Substitutions in a nanobody designed against a single-stranded DNA-binding protein

The target was a single-stranded DNA-binding protein from Propionibacteriales: MDARVTISGNVGGPVELFTTPTGKSRAVFRLACTPRFQRQGSWTDDQTIWMRITCWRNLADNVAESVNKGDPLIVTGKLRSAVWDDDDGHHQRLEIDADIVGHDLKRGVAVFRRVARTDDPEDADSAEQDPQELAGEPDALAAV

The starting binder was this nanobody (VHH): EVQLVESGGGLVQAGGSLRLSCVASGITDGLYQMAWYRQPPGNERDWVATIIRRFTSYADSVKGRFTVSRDNAKNTLYLQMNSLEPEDTATYYCWDKFRNIWGQGTLVTVSS

The predicted pose of the binder on its target:
């Protein structure tokens, strides 16, 4: 059973794009989510939540083309635990494997350009991750 | 109608260089996700290089020898191929992934 989540925030650093040996893409970025709550008519910020977002294949290419640092986004996908061991010990990090990424239009406008469909069903449908590549990325972003 | 036309292929000695061009005509909104593929004689089409905005990536077999680039003002994609080897012999294809359009290809033959 998948833990599915929806989160919104601002892109906290540049998108990074990686490519498998067969030319398939993976894009990674951090999303800064600063919840706000209202107290007696005034808005107050809570602590910022930093979430690592991974996108695969066609979504990765489109994110790399469209998304800039600071952009307001909404992301849906699967919450996953990335686990790895290195010389410093055992590590665990929560991440989102994105299904859908969109600009949050509350604060601006976006220009949409439709990408042609491909014949590869995996590319048309996929938020599928590559476990080998996830294991190889412990330090791509600063503090998470 | 958008069309891609590759050029710059030919016969070259091992260790030599070639620059391929892919000119996109009929475009009004620019180049986006673009790639080079190659098909060696009698084999399947293999990925060579990709360019998406500022990002470039390469197949392991060409890393350090090939450079993909583009000139957005001319709607032209380039592949600079250095230190060519006989196994680089193939028909090279330009792919506009954004529009899912392929060029007709340009033949590169590397002799020993």
């Amino acid at each position: 059973m998948d833990a599915r989540v929806t989160i919104s925030g601002n892109v906290g650093g540049p998108v990074e794009l990686f490519t498998t040996p067969t030319g398939k893409s993976r894009a990674v970025f951090r999303l800064a989510c600063t919840p706000r709550f209202q107290r007696q008519g005034s808005w107050t910020d809570d602590q910022t939540i930093w979430m690592r977002i991974t996108c695969w294949r066609n979504l990765a290419d489109n994110v790399a083309e469209s998304v800039n640092k600071g952009d307001p986004l909404i992301v849906t996908g699967k919450l996953r635990s990335a686990v790895w061991d290195d010389d410093d010990g055992h590590h665990q990090r929560l991440e989102i494997d994105a299904d859908i990424v969109g600009h949050d239009l509350k604060r601006g406008v976006a220009v949409f350009r439709r990408v042609a469909r491909t014949d590869d069903p995996e590319d048309a449908d996929s938020a599928e991750q590559d476990p080998q590549e996830l294991a190889g990325e412990p330090d791509a972003l600063a503090a998470v | 109608e958008v069309q891609l036309v590759e050029s710059g292929g030919g016969l070259v000695q091992a260790g030599g260089s070639l620059r391929l061009s892919c000119v996109a005509s009929g475009i009004t909104d620019g180049l986006y996700q673009m790639a080079w593929y190659r098909q060696p004689p009698g084999n399947e089409r293999d990925w060579v290089a990709t360019i998406i905005r500022r990002f470039t990536s390469y197949a392991d077999s060409v890393k350090g020898r090939f450079t993909v680039s583009r000139d957005n003002a001319k709607n032209t994609l380039y592949l600079q191929m250095n230190s060519l080897e006989p196994e680089d012999t193939a028909t090279y294809y330009c792919w506009d992934k954004f529009r899912n359009i392929w060029g007709q290809g340009t033949l590169v033959t590397v002799s020993s």

Residues are numbered sequentially along each chain, not by an antibody scheme. All structures and binding effects described here were computed, and none was measured.

The site centered on a target helix bearing N58, D61, N62, A64 and E65. It was flanked by the target's strand and loop residues from V15 to G23, and by a loop around R113 to R117. The binder's three recognition loops all met the helix: CDR1 through Y32 and Q33, CDR2 through I52, R53 and F55, and CDR3 through K97. CDR2 and the framework residue W47 also covered the strand side, while CDR1 and CDR3 reached the target's R113 loop.

Trial 1 made the substitutions Q33N and F55Y in the starting design. Binder Q33 had hydrogen-bonded to target N62 and the backbone of D61, and binder F55 had rested against target V15, E16, L17 and A64. Computed binding went down sharply, and the variant could not be placed reliably on the target. The shorter asparagine may have fallen short of the helix, but this trial alone could not separate the two changes.

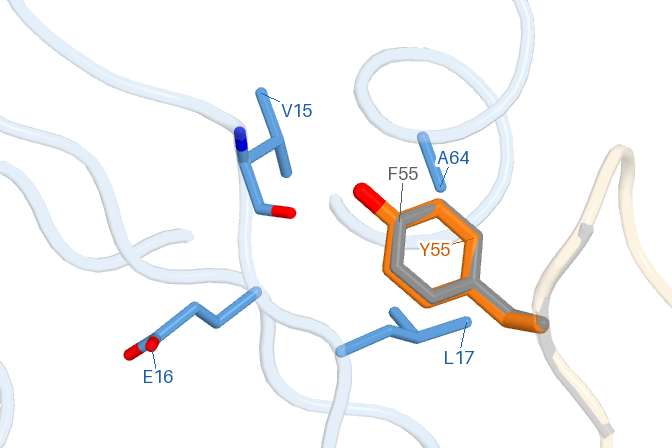
F55Y is laid onto the earlier pose, with the old side chain gray, the new one orange, and target V15, E16, L17 and A64 blue. Throughout, dashed lines are the polar contacts of just the one model drawn; a bond that most other predictions lack is treated as absent in the text.

Trial 2 paired K97V with N100Y in CDR3. Binder K97 had formed a salt bridge with target D61 and a hydrogen bond with N58, while binder N100 had bonded to the backbone of target R117. The pair was predicted to be very harmful, and no dependable binding arrangement emerged. Valine can make neither of lysine's polar interactions, a plausible cause, though the bulky tyrosine may have contributed.

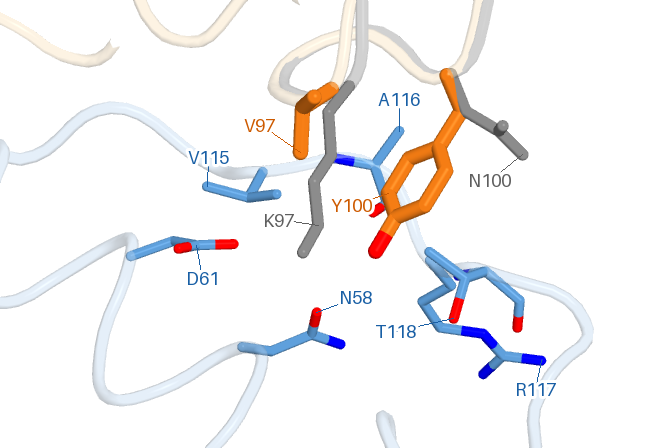
K97V and N100Y are overlaid on the earlier pose near target N58, D61 and V115 to T118.

Trial 3 tested F55W alone, at the ring that lay against target V15, E16, L17 and A64. This substitution was expected to reduce affinity greatly. The modelled complex was too uncertain to show new contacts, but tryptophan's double ring may have been too large for the space between strand and helix.

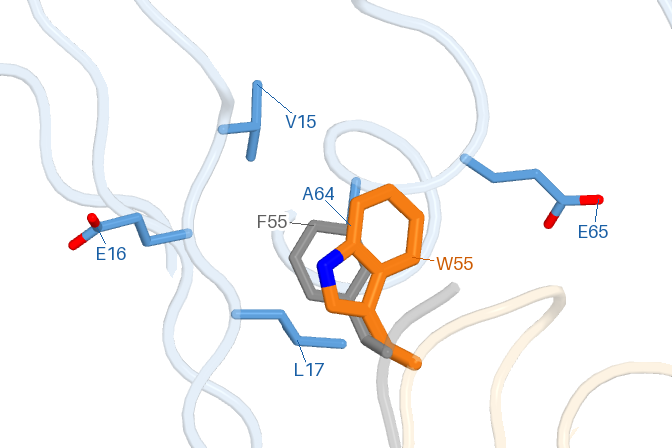
F55W is shown among target V15, E16, L17, A64 and E65.

Trial 4 introduced S57T in CDR2, where the serine had touched and hydrogen-bonded to target T19. Computed binding went up. Threonine kept that hydrogen bond and also packed against target L17. Elsewhere, binder R53 gained a bond to the backbone of target V67, and binder K97 settled against target D61. The added methyl group probably supplied some nonpolar contact with the strand without sacrificing the hydroxyl. S57T was carried forward in the best design so far.

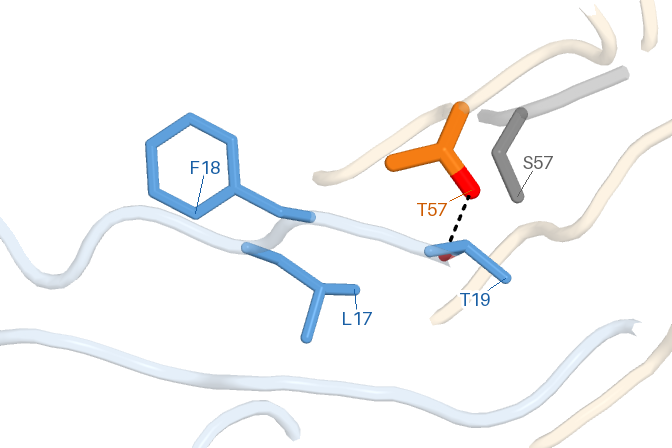
S57T is shown beside target L17, F18 and T19.

Trial 5 combined I52M and K97R. Binder I52 had sat against target D61, A64 and E65, and binder K97 had engaged target N58 and D61. Together they were predicted to be strongly harmful. Arginine preserved the salt bridge and hydrogen bond, while methionine reached target L17 but left A64. The backbone bonds to target A64 and V67 passed from binder R53 to binder R54, and binder Y32 lost its packing with target E65. The longer side chains may thus have disturbed the fit along the helix, though neither could be blamed individually.

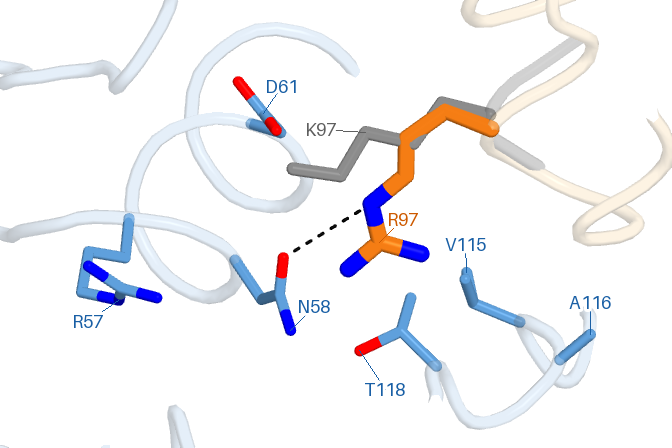
K97R is shown with target R57, N58, D61, V115, A116 and T118.

Trial 6 made I52N and F55G, replacing the isoleucine on the target helix and the ring that spanned target V15, L17 and A64. Computed binding fell far below that of the best design so far, and the binder had no clear position. A polar amide and a residue with no side chain would have removed much of CDR2's hydrophobic surface, which was the likely cost.

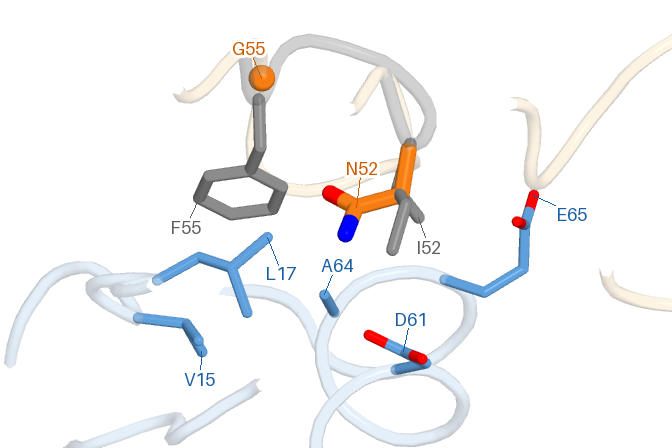
I52N and F55G are laid onto the earlier pose beside target V15, L17, D61, A64 and E65.

Trial 7 turned to F98V in CDR3. The phenylalanine had lain along target R113, R114 and V115, with its backbone hydrogen-bonded to that of target A116. The substitution was expected to reduce affinity. Valine kept these contacts except the one with R114. Farther away, binder T57 lost its bond to target T19, binder R53 its bond to target V67, and binder K97 its packing with target D61. Target R113 gained a salt bridge with binder D29 but also came near the like-charged binder R99. These scattered changes pointed to no single cause.

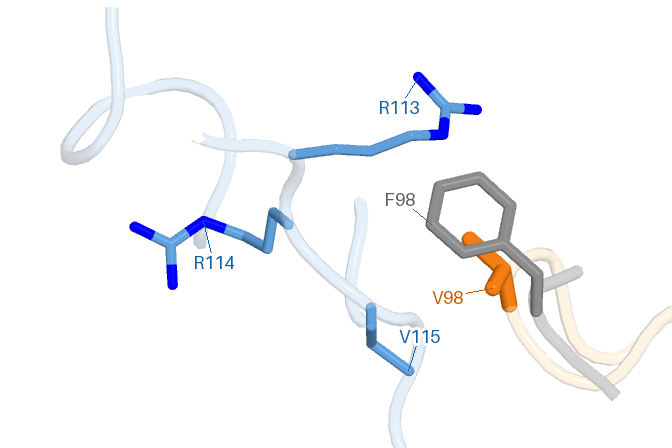
F98V is shown next to target R113, R114 and V115.

Trial 8 brought together Y32H and F98S. Binder Y32 had packed against target E65 and R113 and hydrogen-bonded to R113, while binder F98 had covered target R113 to V115. The pair was predicted to be helpful. Histidine kept the tyrosine's contacts and added a hydrogen bond to target E65. Binder Q33 also gained a bond to E65, giving up the one to the backbone of target D61. Serine lost the ring's packing but retained the backbone bond to target A116. Richer hydrogen bonding around E65 may explain the gain, although neither substitution was tested alone. Both joined S57T in the best design so far.

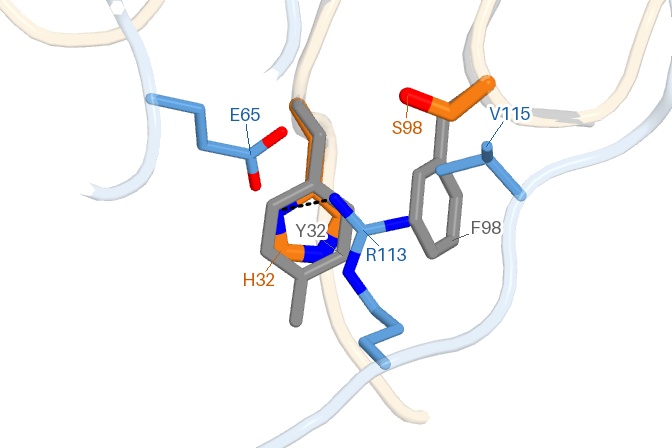
Y32H and F98S are shown near target E65, R113 and V115, with the old binder laid onto the new pose.

Trial 9 tried I52F on that new background, where the isoleucine still touched target D61, A64 and E65. Computed binding dropped steeply, leaving no trustworthy model of the contacts. A rigid aromatic ring probably fitted poorly so close to the helix. Along with the earlier methionine and asparagine variants, this suggested that isoleucine's compact shape mattered as well as its hydrophobicity.

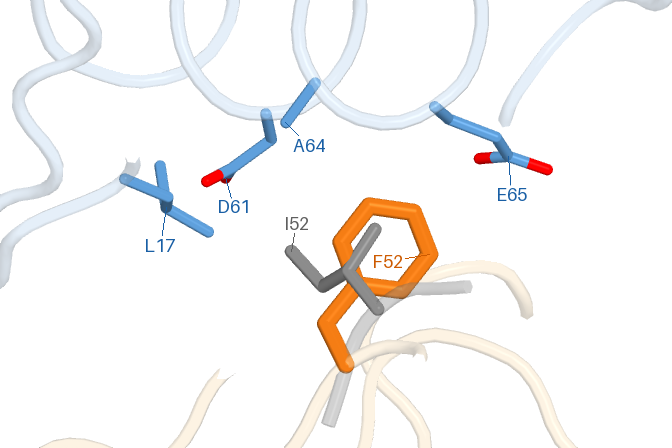
I52F is shown among target L17, D61, A64 and E65.

Trial 10 made S98E, at a serine whose contact had been the backbone bond to target A116. A large loss of affinity was predicted. Glutamate kept that bond, touched target V115 and formed a salt bridge with target R113, but it also lay near the negative target E65. Binder H32 lost its bond to R113, binder R53 its bond to target V67, and binder T57 its packing with target T19. Repulsion and competition for R113 may have outweighed the salt bridge, since a new charge interacts with all its neighbors.

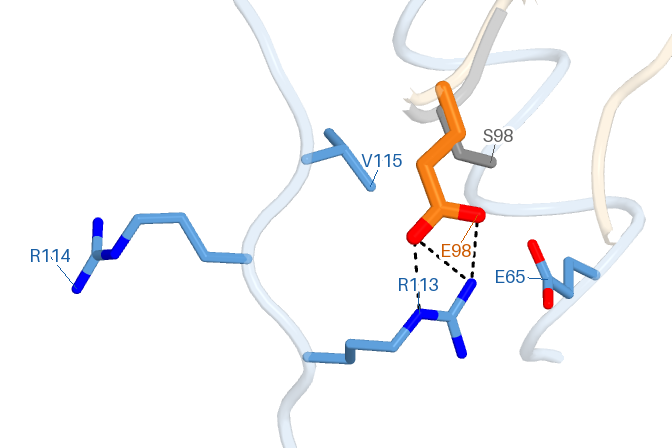
S98E is shown with target E65, R113, R114 and V115.

Trial 11 combined T50K and K97M. Binder T50 had only grazed target T19, whereas binder K97 had bonded to target N58 and D61 and lain against T118. Computed binding went down a long way, and the binder's placement became uncertain. Methionine has roughly lysine's length without its charge, so losing the salt bridge was a reasonable explanation. Crowding by the new lysine at position 50 could not be excluded.

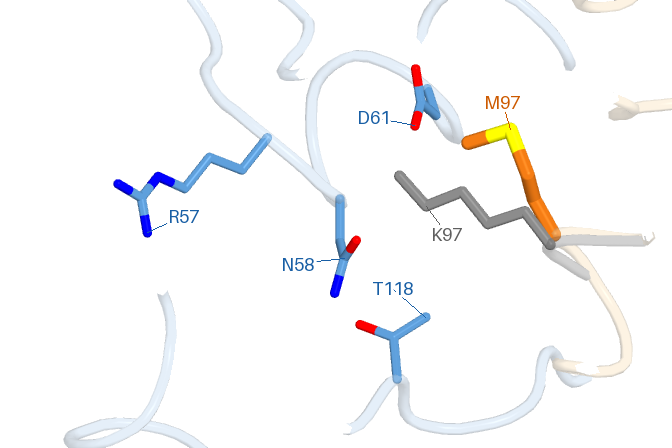
K97M is overlaid on the earlier pose near target R57, N58, D61 and T118.

Trial 12 paired I52N with R54I. Binder I52 had packed against the target helix, while binder R54 had just brushed target V15 and N68. The combination was predicted to be very harmful and gave no reliable complex. As in trial 6, putting a polar group at position 52 was a likely contributor, but again it came with another change.

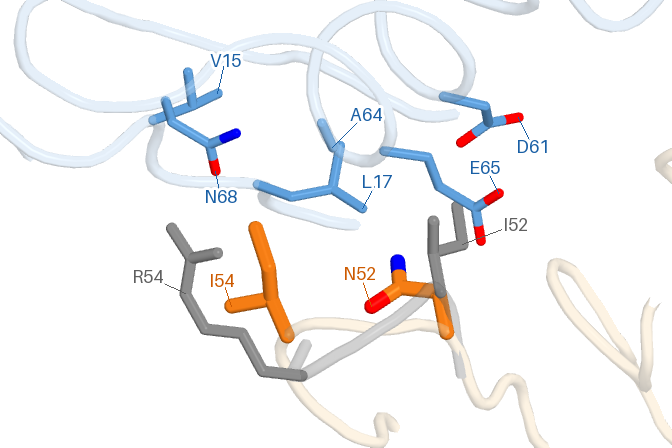
I52N and R54I are shown with target V15, L17, D61, A64, E65 and N68.

Trial 13 made H32Y and Q33R. Binder H32 had hydrogen-bonded to target E65 and R113, and binder Q33 to target N62 and E65. These substitutions were expected to reduce affinity severely, and no contacts could be assigned with confidence. Tyrosine had been accommodated earlier, albeit alongside binder F98, which made arginine the likelier cause. Despite its favorable charge for an acidic helix, it may have been too long to reproduce glutamine's bonds.

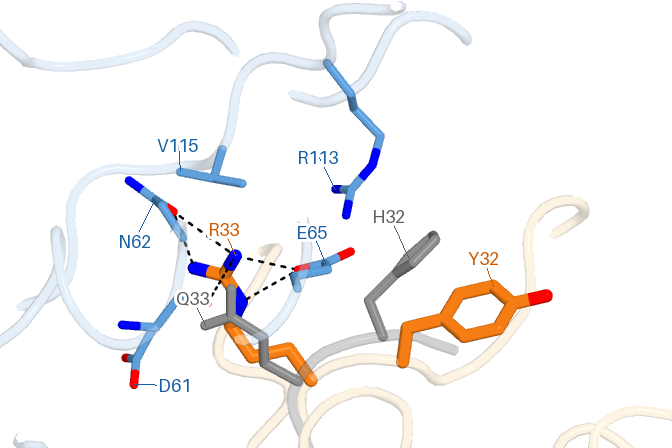
H32Y and Q33R are shown near target D61, N62, E65, R113 and V115.

Trial 14 introduced R54K and I101L. Binder R54 had made only glancing contact with target V15 and N68, and binder I101 had no consistent partner on the target. The pair was predicted to be harmless but brought no gain, so it was not kept. Neither new side chain held a lasting contact, which probably explained the tolerance.

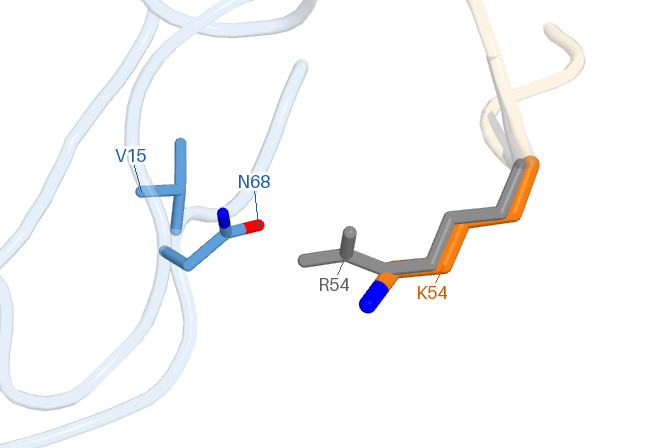
R54K is shown beside target V15 and N68.

Trial 15 tested F55Y by itself, at the ring resting on target V15, L17 and A64. Computed binding stayed about level, and the phenylalanine was retained. Tyrosine preserved the packing and added a hydrogen bond to the backbone of target V15, perhaps only repaying the cost of taking its hydroxyl out of water. This pointed to Q33N as the likelier problem in trial 1, although the background had since changed.

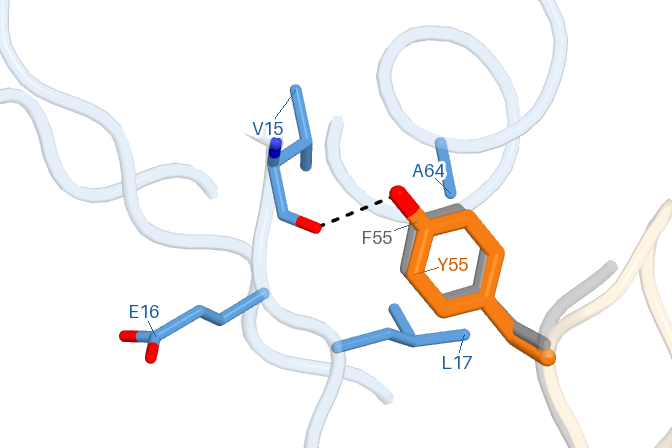
F55Y is shown against target V15, E16, L17 and A64.

The best design overall came from trial 8 and carried Y32H, S57T and F98S: EVQLVESGGGLVQAGGSLRLSCVASGITDGLHQMAWYRQPPGNERDWVATIIRRFTTYADSVKGRFTVSRDNAKNTLYLQMNSLEPEDTATYYCWDKSRNIWGQGTLVTVSS

Its computed binding was far above that of the starting design, and its interface was predicted with moderate confidence.

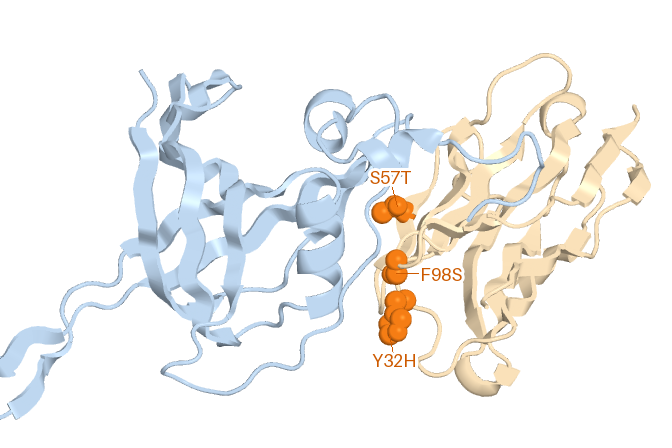
The whole final complex is shown with the target pale blue, the binder pale orange, and the side chains of Y32H, S57T and F98S as orange spheres.

For this target, the predictions favored a binder that met the acidic helix with well-fitted polar groups: H32 bridging target E65 and R113, Q33 bonding to target N62 and E65, and a positive K97 facing target N58 and D61. In CDR2 they favored a compact hydrophobic I52 on the helix, phenylalanine or tyrosine at position 55, and threonine over serine at position 57 beside target T19. Binder position 98 bonded to target A116 through its backbone, and a small neutral serine suited it in the company of H32. Binder R53 at the helix end, W47 over target T19, P21 and G23, W95 on target T118 and N100 at target R117 completed the interface, though none was varied alone.

The predictions argued against tryptophan at binder position 55, phenylalanine at 52, glutamate at 98 and, less strongly, valine in place of F98. Every combination that replaced binder Q33, I52 or K97 was also predicted to bind much more weakly, even when the replacement was chemically similar.